# Reading the interface between a minibinder and a DUF1273 protein

The target was a DUF1273 family protein from Lachnospiraceae. Its site consisted mostly of helices, with neighboring strands and loops, and offered both hydrophobic and charged surfaces.

Target sequence: MKMCVTGHRPNKLYGYDLTDDRWIALKEDFKQILIENKCDEAITGMALGVDTIFAYAVLELKEDGHDIKLHCAVPCRNFSGKWNIYDRVKYRNIISLADTVKLVSDEEYKPYLMQKRNEYMVDHSDKVIAVWDGSKSGTKNCIDYAKKVGKDIIFVQP

The starting binder, 69 residues with three helices: NNREALMERIFGDRPDSPEYRRLVQEAVDLFSQLFRLRRRMSDPAARRRYRRLNARYQALVARLARMEQ

Computed backbone of the complex, before any changes:
Amino acid sequence: MKMCVTGHRPNKLYGYDLTDDRWIALKEDFKQILIENKCDEAITGMALGVDTIFAYAVLELKEDGHDIKLHCAVPCRNFSGKWNIYDRVKYRNIISLADTVKLVSDEEYKPYLMQKRNEYMVDHSDKVIAVWDGSKSGTKNCIDYAKKVGKDIIFVQP
Amino acid sequence: NNREALMERIFGDRPDSPEYRRLVQEAVDLFSQLFRLRRRMSDPAARRRYRRLNARYQALVARLARMEQ
Repeated sequence: MKMCVTGHRPNKLYGYDLTDDRWIALKEDFKQILIENKCDEAITGMALGVDTIFAYAVLELKEDGHDIKLHCAVPCRNFSGKWNIYDRVKYRNIISLADTVKLVSDEEYKPYLMQKRNEYMVDHSDKVIAVWDGSKSGTKNCIDYAKKVGKDIIFVQP
Repeated sequence: NNREALMERIFGDRPDSPEYRRLVQEAVDLFSQLFRLRRRMSDPAARRRYRRLNARYQALVARLARMEQ
């Protein structure tokens, strides 16, 4: 079972402090979903917020002895380049611990590359986990693509 | 298929020095330990180790931030 995640940026959910209890609860929800679906490969898009907490959910399952691989879908060159140092350290940490990493587009940041990364993740997954508040967003764009190509979606209430 | 070349494209070049790369790796390693310790904060020994390592981590991140200016 291959699964990817899509969800909101920190400012639309629980903020930039990933030690917030709401982020921790979401991480535990992800672990339960991955176990229940017998996921053997999890794909993160490497964005701040949902993508990052999902990556750490997978890394915790690996540390606990679960047979699950982490695949990082990096949308473009220097994707973390304007992030603060704390977020860049987490980004590097996740990439260093991942089983595989894909640079989806070998070019500098452009907004449309985020959707290309979304489509890559959906195309390589059997199911999509969506953390979505119902609003128009990049998350909605990923959900719409998943429906278009016939992938099952598991919705997680934020 | 060169992992080093891929990582360079992903992370960028700022700053690009052996010292920066070494310190970033140390910060990454400290963060990994802090992340694991946060799962055991009910244990007083884990809390003490967390506080010690977090002090080192914060100082190192501040140093890295200065090197990036």

Binder helix 1 lay against target Val74, Tyr91, Ile95 and Leu103. Helix 2 ran from target Arg92 and Asn93 past Tyr56 to Glu60, Glu63 and Asp64, while helix 3 covered target Ile85 and Tyr86. Every structure and effect on binding described here came from computation, not experiment.

## Helix 1 and the adjoining loop

Scoring of binder Leu6 to Phe placed it above the starting design in predicted binding. In helix 1, leucine had touched target Leu103, whereas the larger ring reached Val101 as well. Binder Ile10 also gained contact with Leu103, though it lost a backbone hydrogen bond to target Asn78. Fuller coverage of this hydrophobic strand probably helped, and the mutant became the current lead.

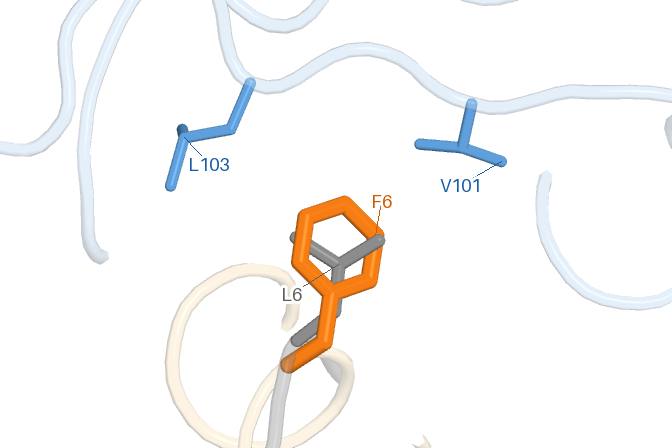
Binder Leu6 to Phe beside target Val101 and Leu103, with the old side chain gray, the new one orange and target residues blue. Here and below, any dashes link polar atoms that lie close in one sampled model; the text counts only contacts that most of the models share.

After Arg14 to Glu, in the binder's loop, predicted binding was reduced. Arginine had hydrogen-bonded to the backbone of target Gly81; glutamate instead formed salt bridges with target Arg88 and Arg92. Exposed charge pairs compete with water, so these may have returned little. The substitution was dropped.

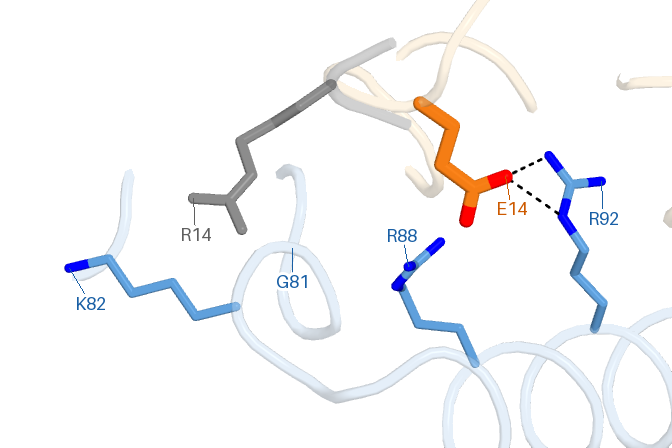
Binder Arg14 to Glu near target Gly81, Lys82, Arg88 and Arg92.

The modeled grip of the Asp13 to Lys mutant loosened. This binder loop residue had formed a salt bridge with target Arg92, but lysine, sharing arginine's charge, found no steady partner. Binder Tyr20 also lost its hydrogen bond to target Arg88. These losses apparently outweighed new contacts in helix 1.

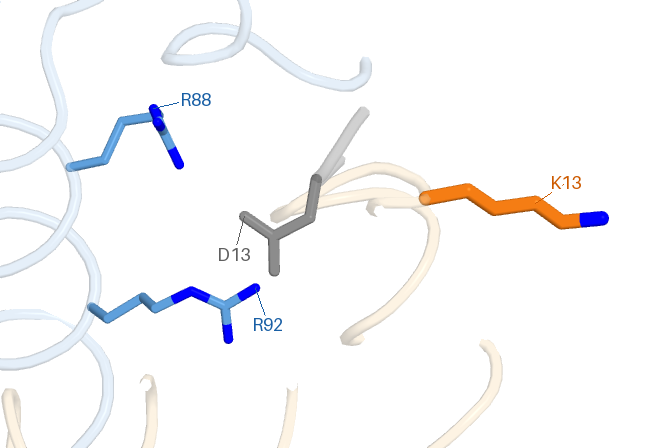
Binder Asp13 to Lys near target Arg88 and Arg92.

## Helices 1 and 2 across the site

With Asp16 to Arg, Phe35 to Met and Arg39 to Ala introduced, the binder's predicted affinity fell. Loop position 16 had no lasting contact either way. In helix 2, Met35 kept target Tyr56 but exchanged Glu60 for Ile24 and Lys27. Ala39 gave up the salt bridges to target Glu60, Glu63 and Asp64, a plausible cost, although this mutant could not separate the substitutions.

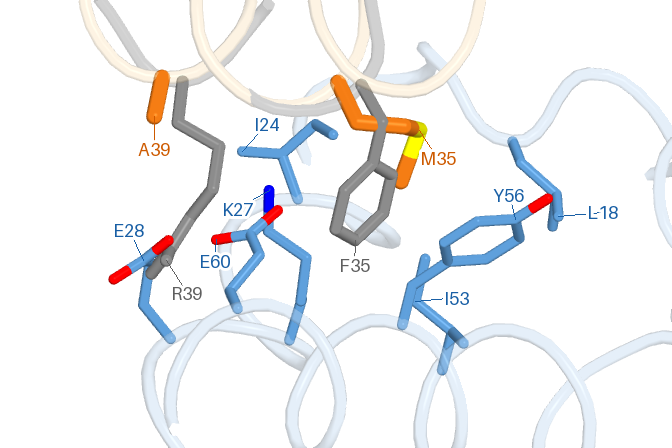
Binder Phe35 to Met and Arg39 to Ala near target Ile24, Lys27, Tyr56 and Glu60, with the old binder laid onto the new pose.

Modeling suggested that, upon Arg9 to Lys, Phe11 to Tyr and Phe35 to Gln, the binder gained affinity. In helix 1, Lys9 preserved the salt bridge to target Asp106 and the backbone hydrogen bond to Asn78, while adding packing against Leu103 and Asp106. Tyr11 met target Tyr91, Arg92 and Ile95, as phenylalanine had. Gln35 merely grazed target Tyr56, where the ring had rested on Tyr56 and Glu60. No substitution could be credited alone, and all three entered the current lead.

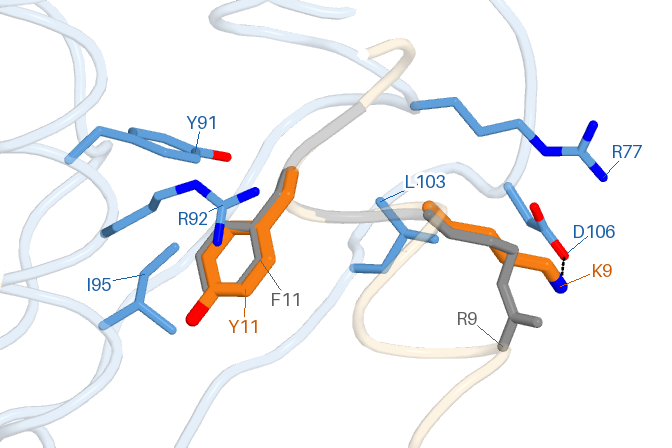
Binder Arg9 to Lys and Phe11 to Tyr among target Arg77, Tyr91, Arg92, Ile95, Leu103 and Asp106.

Scoring of binder Asp13 to Gly, Arg14 to Lys and Phe31 to His put predicted binding far below the current lead. The complex could not be modeled reliably, so the new contacts were unknown. Neither loop residue had held a steady contact in this lead, but Phe31 in helix 2 had nestled among target Tyr56, Val89, Lys90 and Asn93. Polar histidine may have suited that spot poorly, or glycine may have slackened the loop.

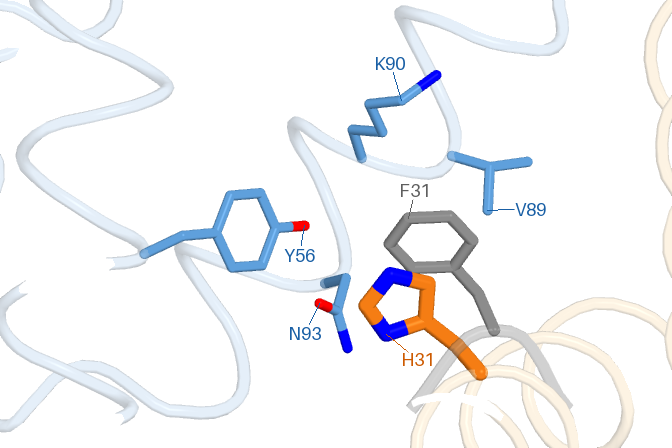
Binder Phe31 to His, laid onto the earlier pose, among target Tyr56, Val89, Lys90 and Asn93.

After binder Ile10 to Tyr, computed binding was essentially unchanged. Both side chains touched target Val74, Val101 and Leu103. Tyrosine traded packing on Tyr91 for Ile95 and hydrogen-bonded to the Leu103 backbone, but the binder shifted and its Phe6 left the strand. Gains and losses seemed to cancel, and Ile10 stayed.

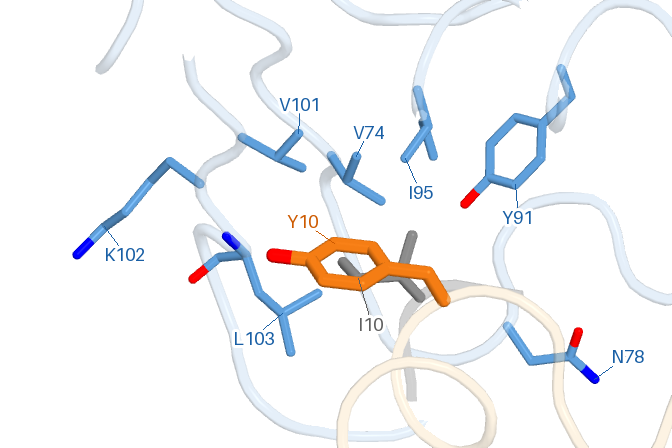
Binder Ile10 to Tyr among target Val74, Tyr91, Ile95, Val101 and Leu103.

With binder Lys9 to Trp, the predicted grip loosened. Tryptophan still lay against target Arg77 and Asp106 and kept the backbone bond to Asn78, but lost the Asp106 salt bridge and the Leu103 contact. Removing a positive charge from beside Arg77 apparently did not compensate.

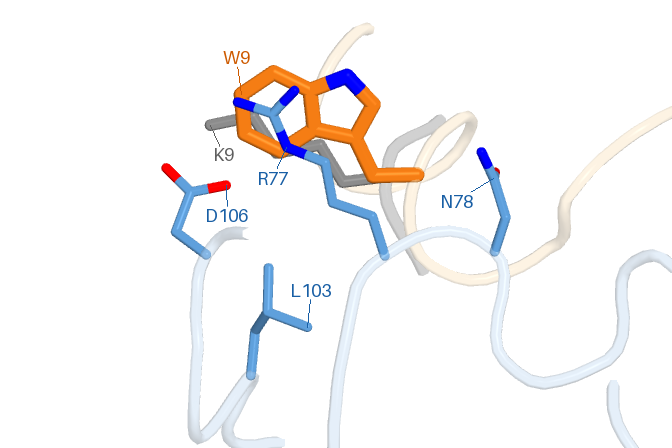
Binder Lys9 to Trp beside target Arg77, Asn78, Leu103 and Asp106.

With Phe6 to Asn, Arg39 to Lys and Leu64 to Ile introduced, the binder's computed affinity fell. Small, polar Asn6 only brushed target Val101, where the ring had covered Val101 and Leu103. Lys39, although still positive, lost the salt bridges to the target's acidic cluster, and in helix 3 position 64 moved from target Ile85 to Val89. The whole pose shifted, making the cost hard to assign.

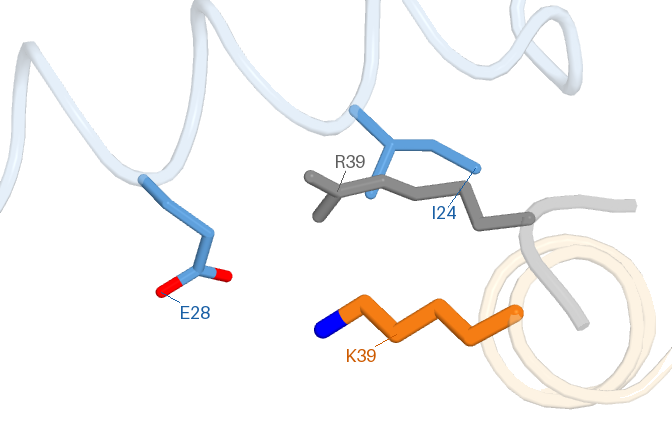
Binder Arg39 to Lys near target Ile24 and Glu28, with the old binder laid onto the new pose.

Modeling suggested that, upon Arg14 to Tyr, Ser32 to Thr and Gln35 to Val, the binder lost affinity. Tyr14 skimmed target Arg88 and Arg92, where arginine had lacked a steady partner. In helix 2, Thr32 turned a light touch on target Asn93 into a hydrogen bond, and Val35 grazed Tyr56 as glutamine had. These contacts did not explain the loss, though threonine and valine are both relatively poor helix formers.

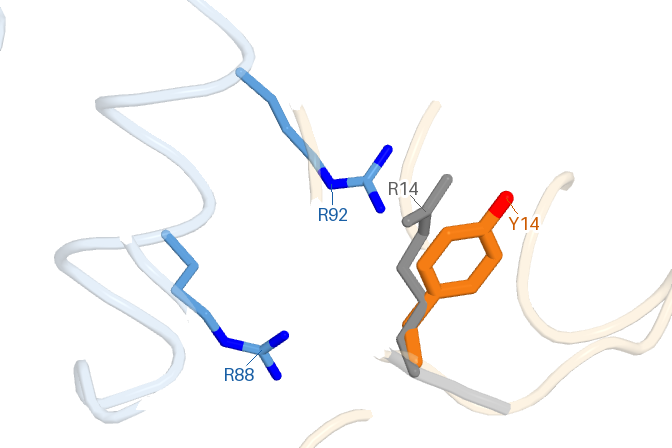
Binder Arg14 to Tyr near target Arg88 and Arg92.

Scoring of binder Lys9 to Tyr placed its predicted binding below the current lead. The ring kept the packing on target Arg77, Leu103 and Asp106, but a hydrogen bond replaced the Asp106 salt bridge and the backbone bond to Asn78 disappeared. Together with the tryptophan result, this suggested that packing could not stand in for the charge pair.

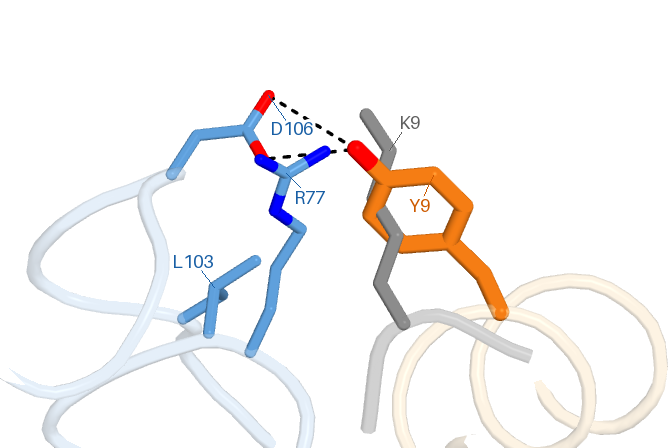
Binder Lys9 to Tyr beside target Arg77, Leu103 and Asp106.

With binder Arg39 to Ala alone, the modeled grip loosened. Arginine had rested on target Glu60 and paired with Glu60, Glu63 and Asp64, while alanine reached none of them. This isolated the value of Arg39, whose attraction to the acidic cluster probably outweighed its closeness to positively charged target Lys31.

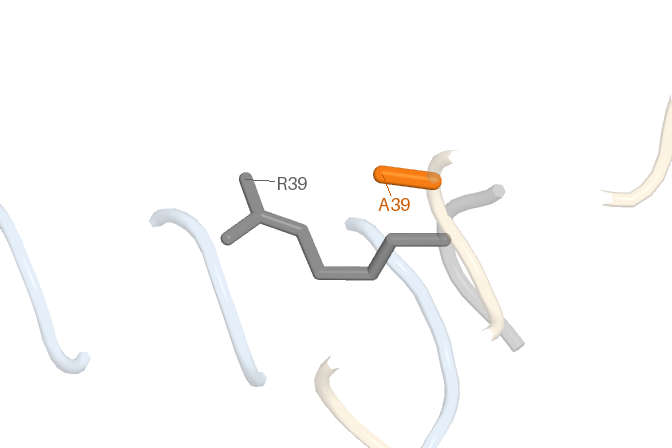
Binder Arg39 to Ala, with the old binder laid onto the new pose and no target residue close enough to draw.

With Lys9 to Tyr, Ala27 to Phe and Arg38 to Tyr introduced, the binder's predicted affinity fell steeply. No trustworthy arrangement of the complex emerged. In helix 2, Ala27 had just reached target Val89 and Arg38 had rested on Thr19. Tyr9 had already been unfavorable alone, and a bulky ring at 27 may have added crowding, but that remained a guess.

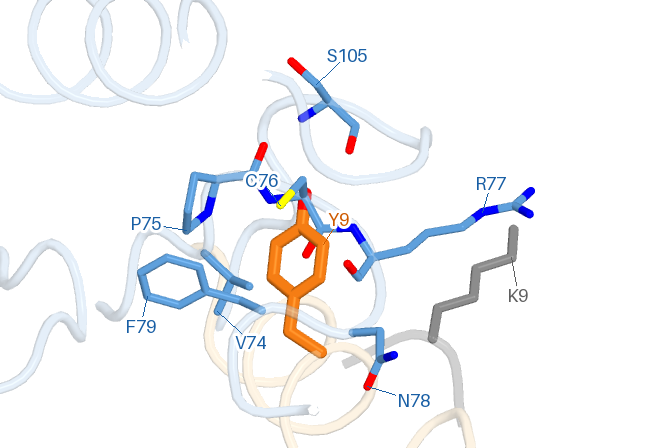
Binder Lys9 to Tyr, laid onto the earlier pose, near target Val74, Arg77, Asn78 and Phe79.

Modeling suggested that, upon Arg38 to Asn, the binder retained its affinity. The shorter side chain lost contact with target Thr19, implying that this loop contact contributed little. The current lead kept Arg38.

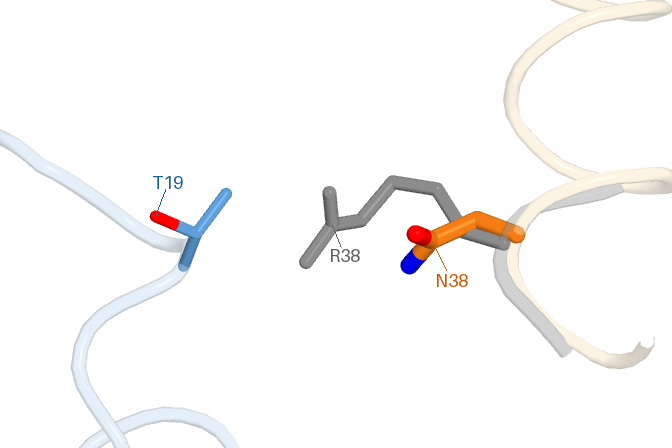
Binder Arg38 to Asn near target Thr19.

Scoring of binder Lys9 to Asp, Ala27 to Val and Phe31 to Arg left predicted binding far below the current lead. With no dependable pose, only the old contacts offered clues. Asp9 would have faced the like charge of target Asp106, Val27 would have added bulk beside Val89, and Arg31 would have brought a positive charge close to Lys90. Any of these could have contributed.

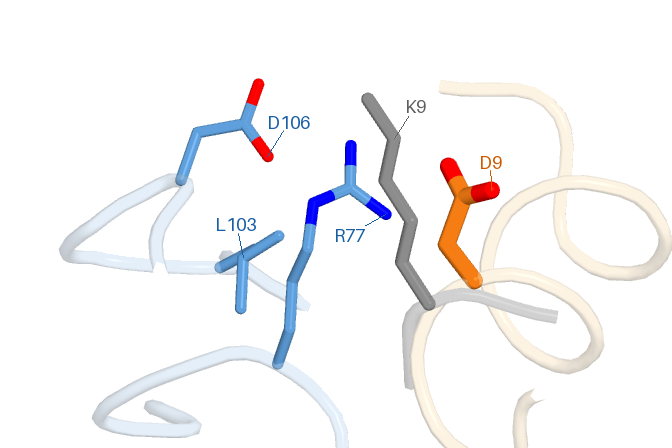
Binder Lys9 to Asp beside target Arg77, Leu103 and Asp106.

After binder Lys9 to Arg, Tyr11 to Phe and Phe31 to Leu, predicted binding was about the same. The restored Arg9 kept the salt bridge to target Asp106, and Phe11 kept tyrosine's packing partners. Leu31 held target Val89, Lys90 and Asn93 but released Tyr56, against which binder Gln35 now settled. A ring at 31 thus seemed dispensable in this combination, which was not carried forward.

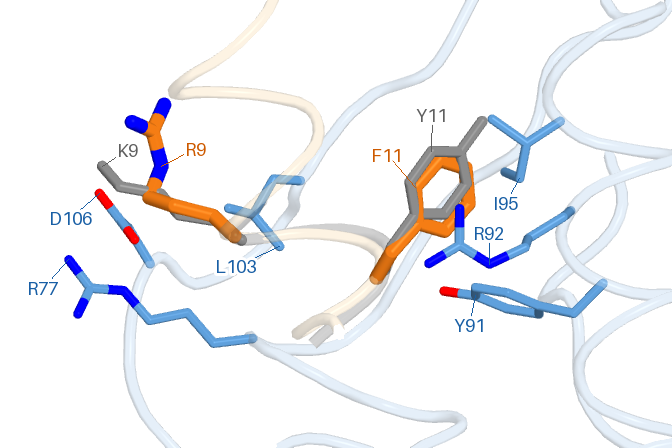
Binder Lys9 to Arg and Tyr11 to Phe among target Arg77, Tyr91, Arg92, Ile95, Leu103 and Asp106.

With binder Phe31 to Val, the predicted grip tightened. Valine gave up target Tyr56, Val89 and Lys90 and touched only Asn93, but its neighbors gained contacts. Binder Ala27 packed against Val89, Val28 made a backbone hydrogen bond to Asn93, and Gln35 rested on Tyr56. A smaller hydrophobic side chain plausibly let helix 2 seat more closely, which is why a substitution is best judged along with its neighbors. This mutant became the current lead.

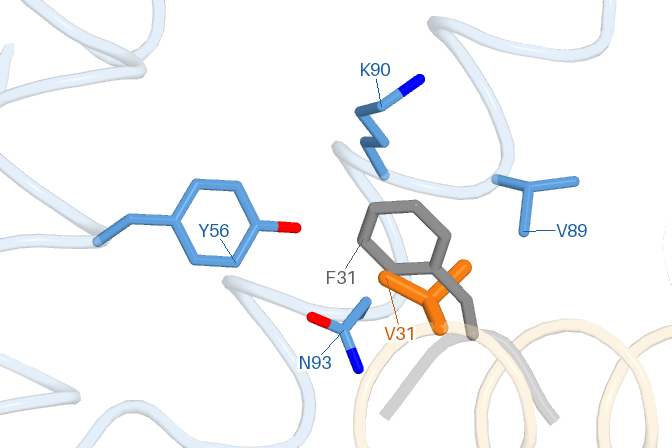
Binder Phe31 to Val among target Tyr56, Val89, Lys90 and Asn93.

## Helix 3 and the loop after helix 1

With Arg63 to Glu introduced, the binder's computed affinity held steady. Neither side chain at this helix 3 position engaged the target, which probably explained the indifference to a reversed charge. Arg63 was retained.

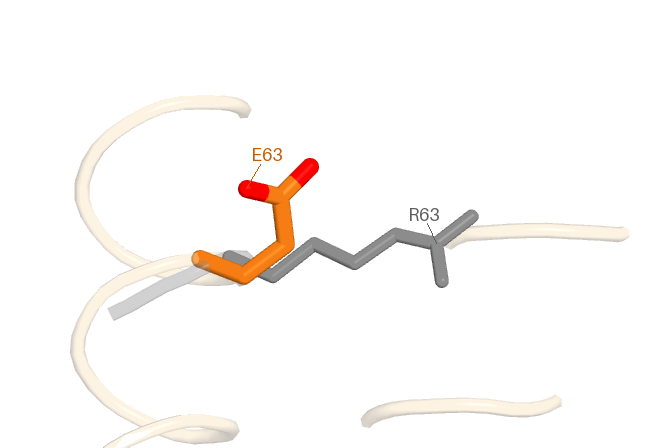
Binder Arg63 to Glu, with no target residue close enough to draw.

Modeling suggested that, upon Arg14 to Glu in the current lead, the binder retained its affinity. Arginine had hydrogen-bonded to the backbone of target Gly81 and lain against the like-charged Arg88. Glutamate instead paired with target Arg92, and binder Asp13 gained a backbone hydrogen bond to Asn78. The same substitution had been unfavorable earlier, so its effect seemed to depend on the surrounding interface. Arg14 stayed.

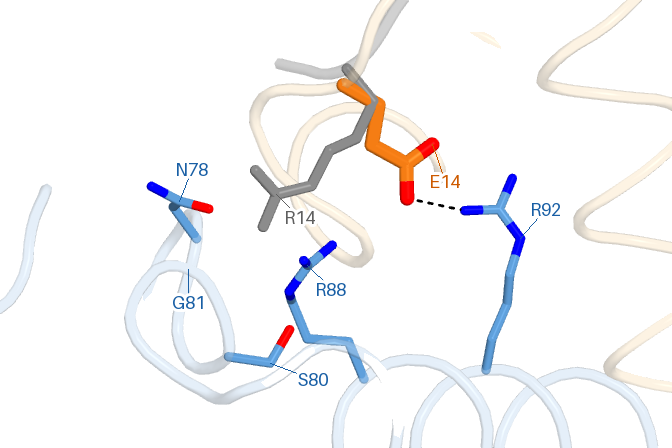
Binder Arg14 to Glu near target Asn78, Gly81, Arg88 and Arg92.

## The whole interface

The best design carried Leu6 to Phe, Arg9 to Lys, Phe11 to Tyr, Phe31 to Val and Phe35 to Gln, and its predicted binding was far better than that of the starting binder.

Its sequence: NNREAFMEKIYGDRPDSPEYRRLVQEAVDLVSQLQRLRRRMSDPAARRRYRRLNARYQALVARLARMEQ

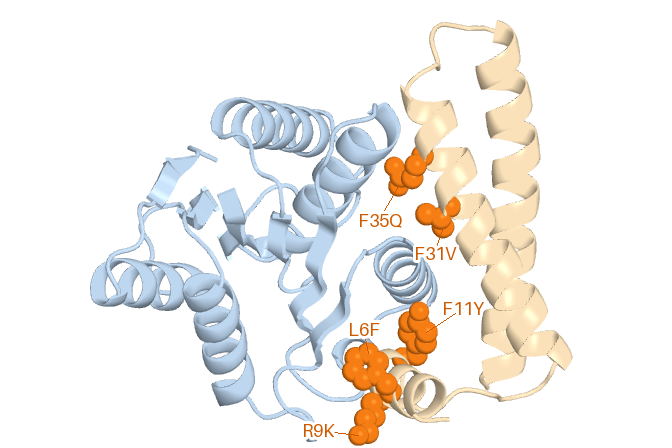
The final complex, with the target pale blue, the binder pale orange and side chains that differ from the start as orange spheres.

In binder helix 1, the predictions favored hydrophobic coverage: Phe6 and Ile10 over target Val101 and Leu103, and an aromatic residue at 11 against Tyr91, Arg92 and Ile95. At binder position 9 they favored lysine or arginine, able to pair with target Asp106, over aromatic replacements.

In helix 2, they favored a compact hydrophobic residue at 31, with valine the best tried, and arginine at 39 reaching target Glu60, Glu63 and Asp64. Helix 3 supplied Tyr57, Gln58, Val61 and Leu64 over target Ile85 and Tyr86, plus Glu68 paired with Arg88, although none of these was tested alone. Binder positions 38 and 63 tolerated the changes tried.

The predictions argued against removing the positive charge at binder position 9 or 39, or placing lysine at 13, and showed no benefit from glutamate at 14. Less certainly, because the evidence came from combined substitutions, they favored keeping position 6 hydrophobic, position 27 small, and position 31 free of polar or charged side chains.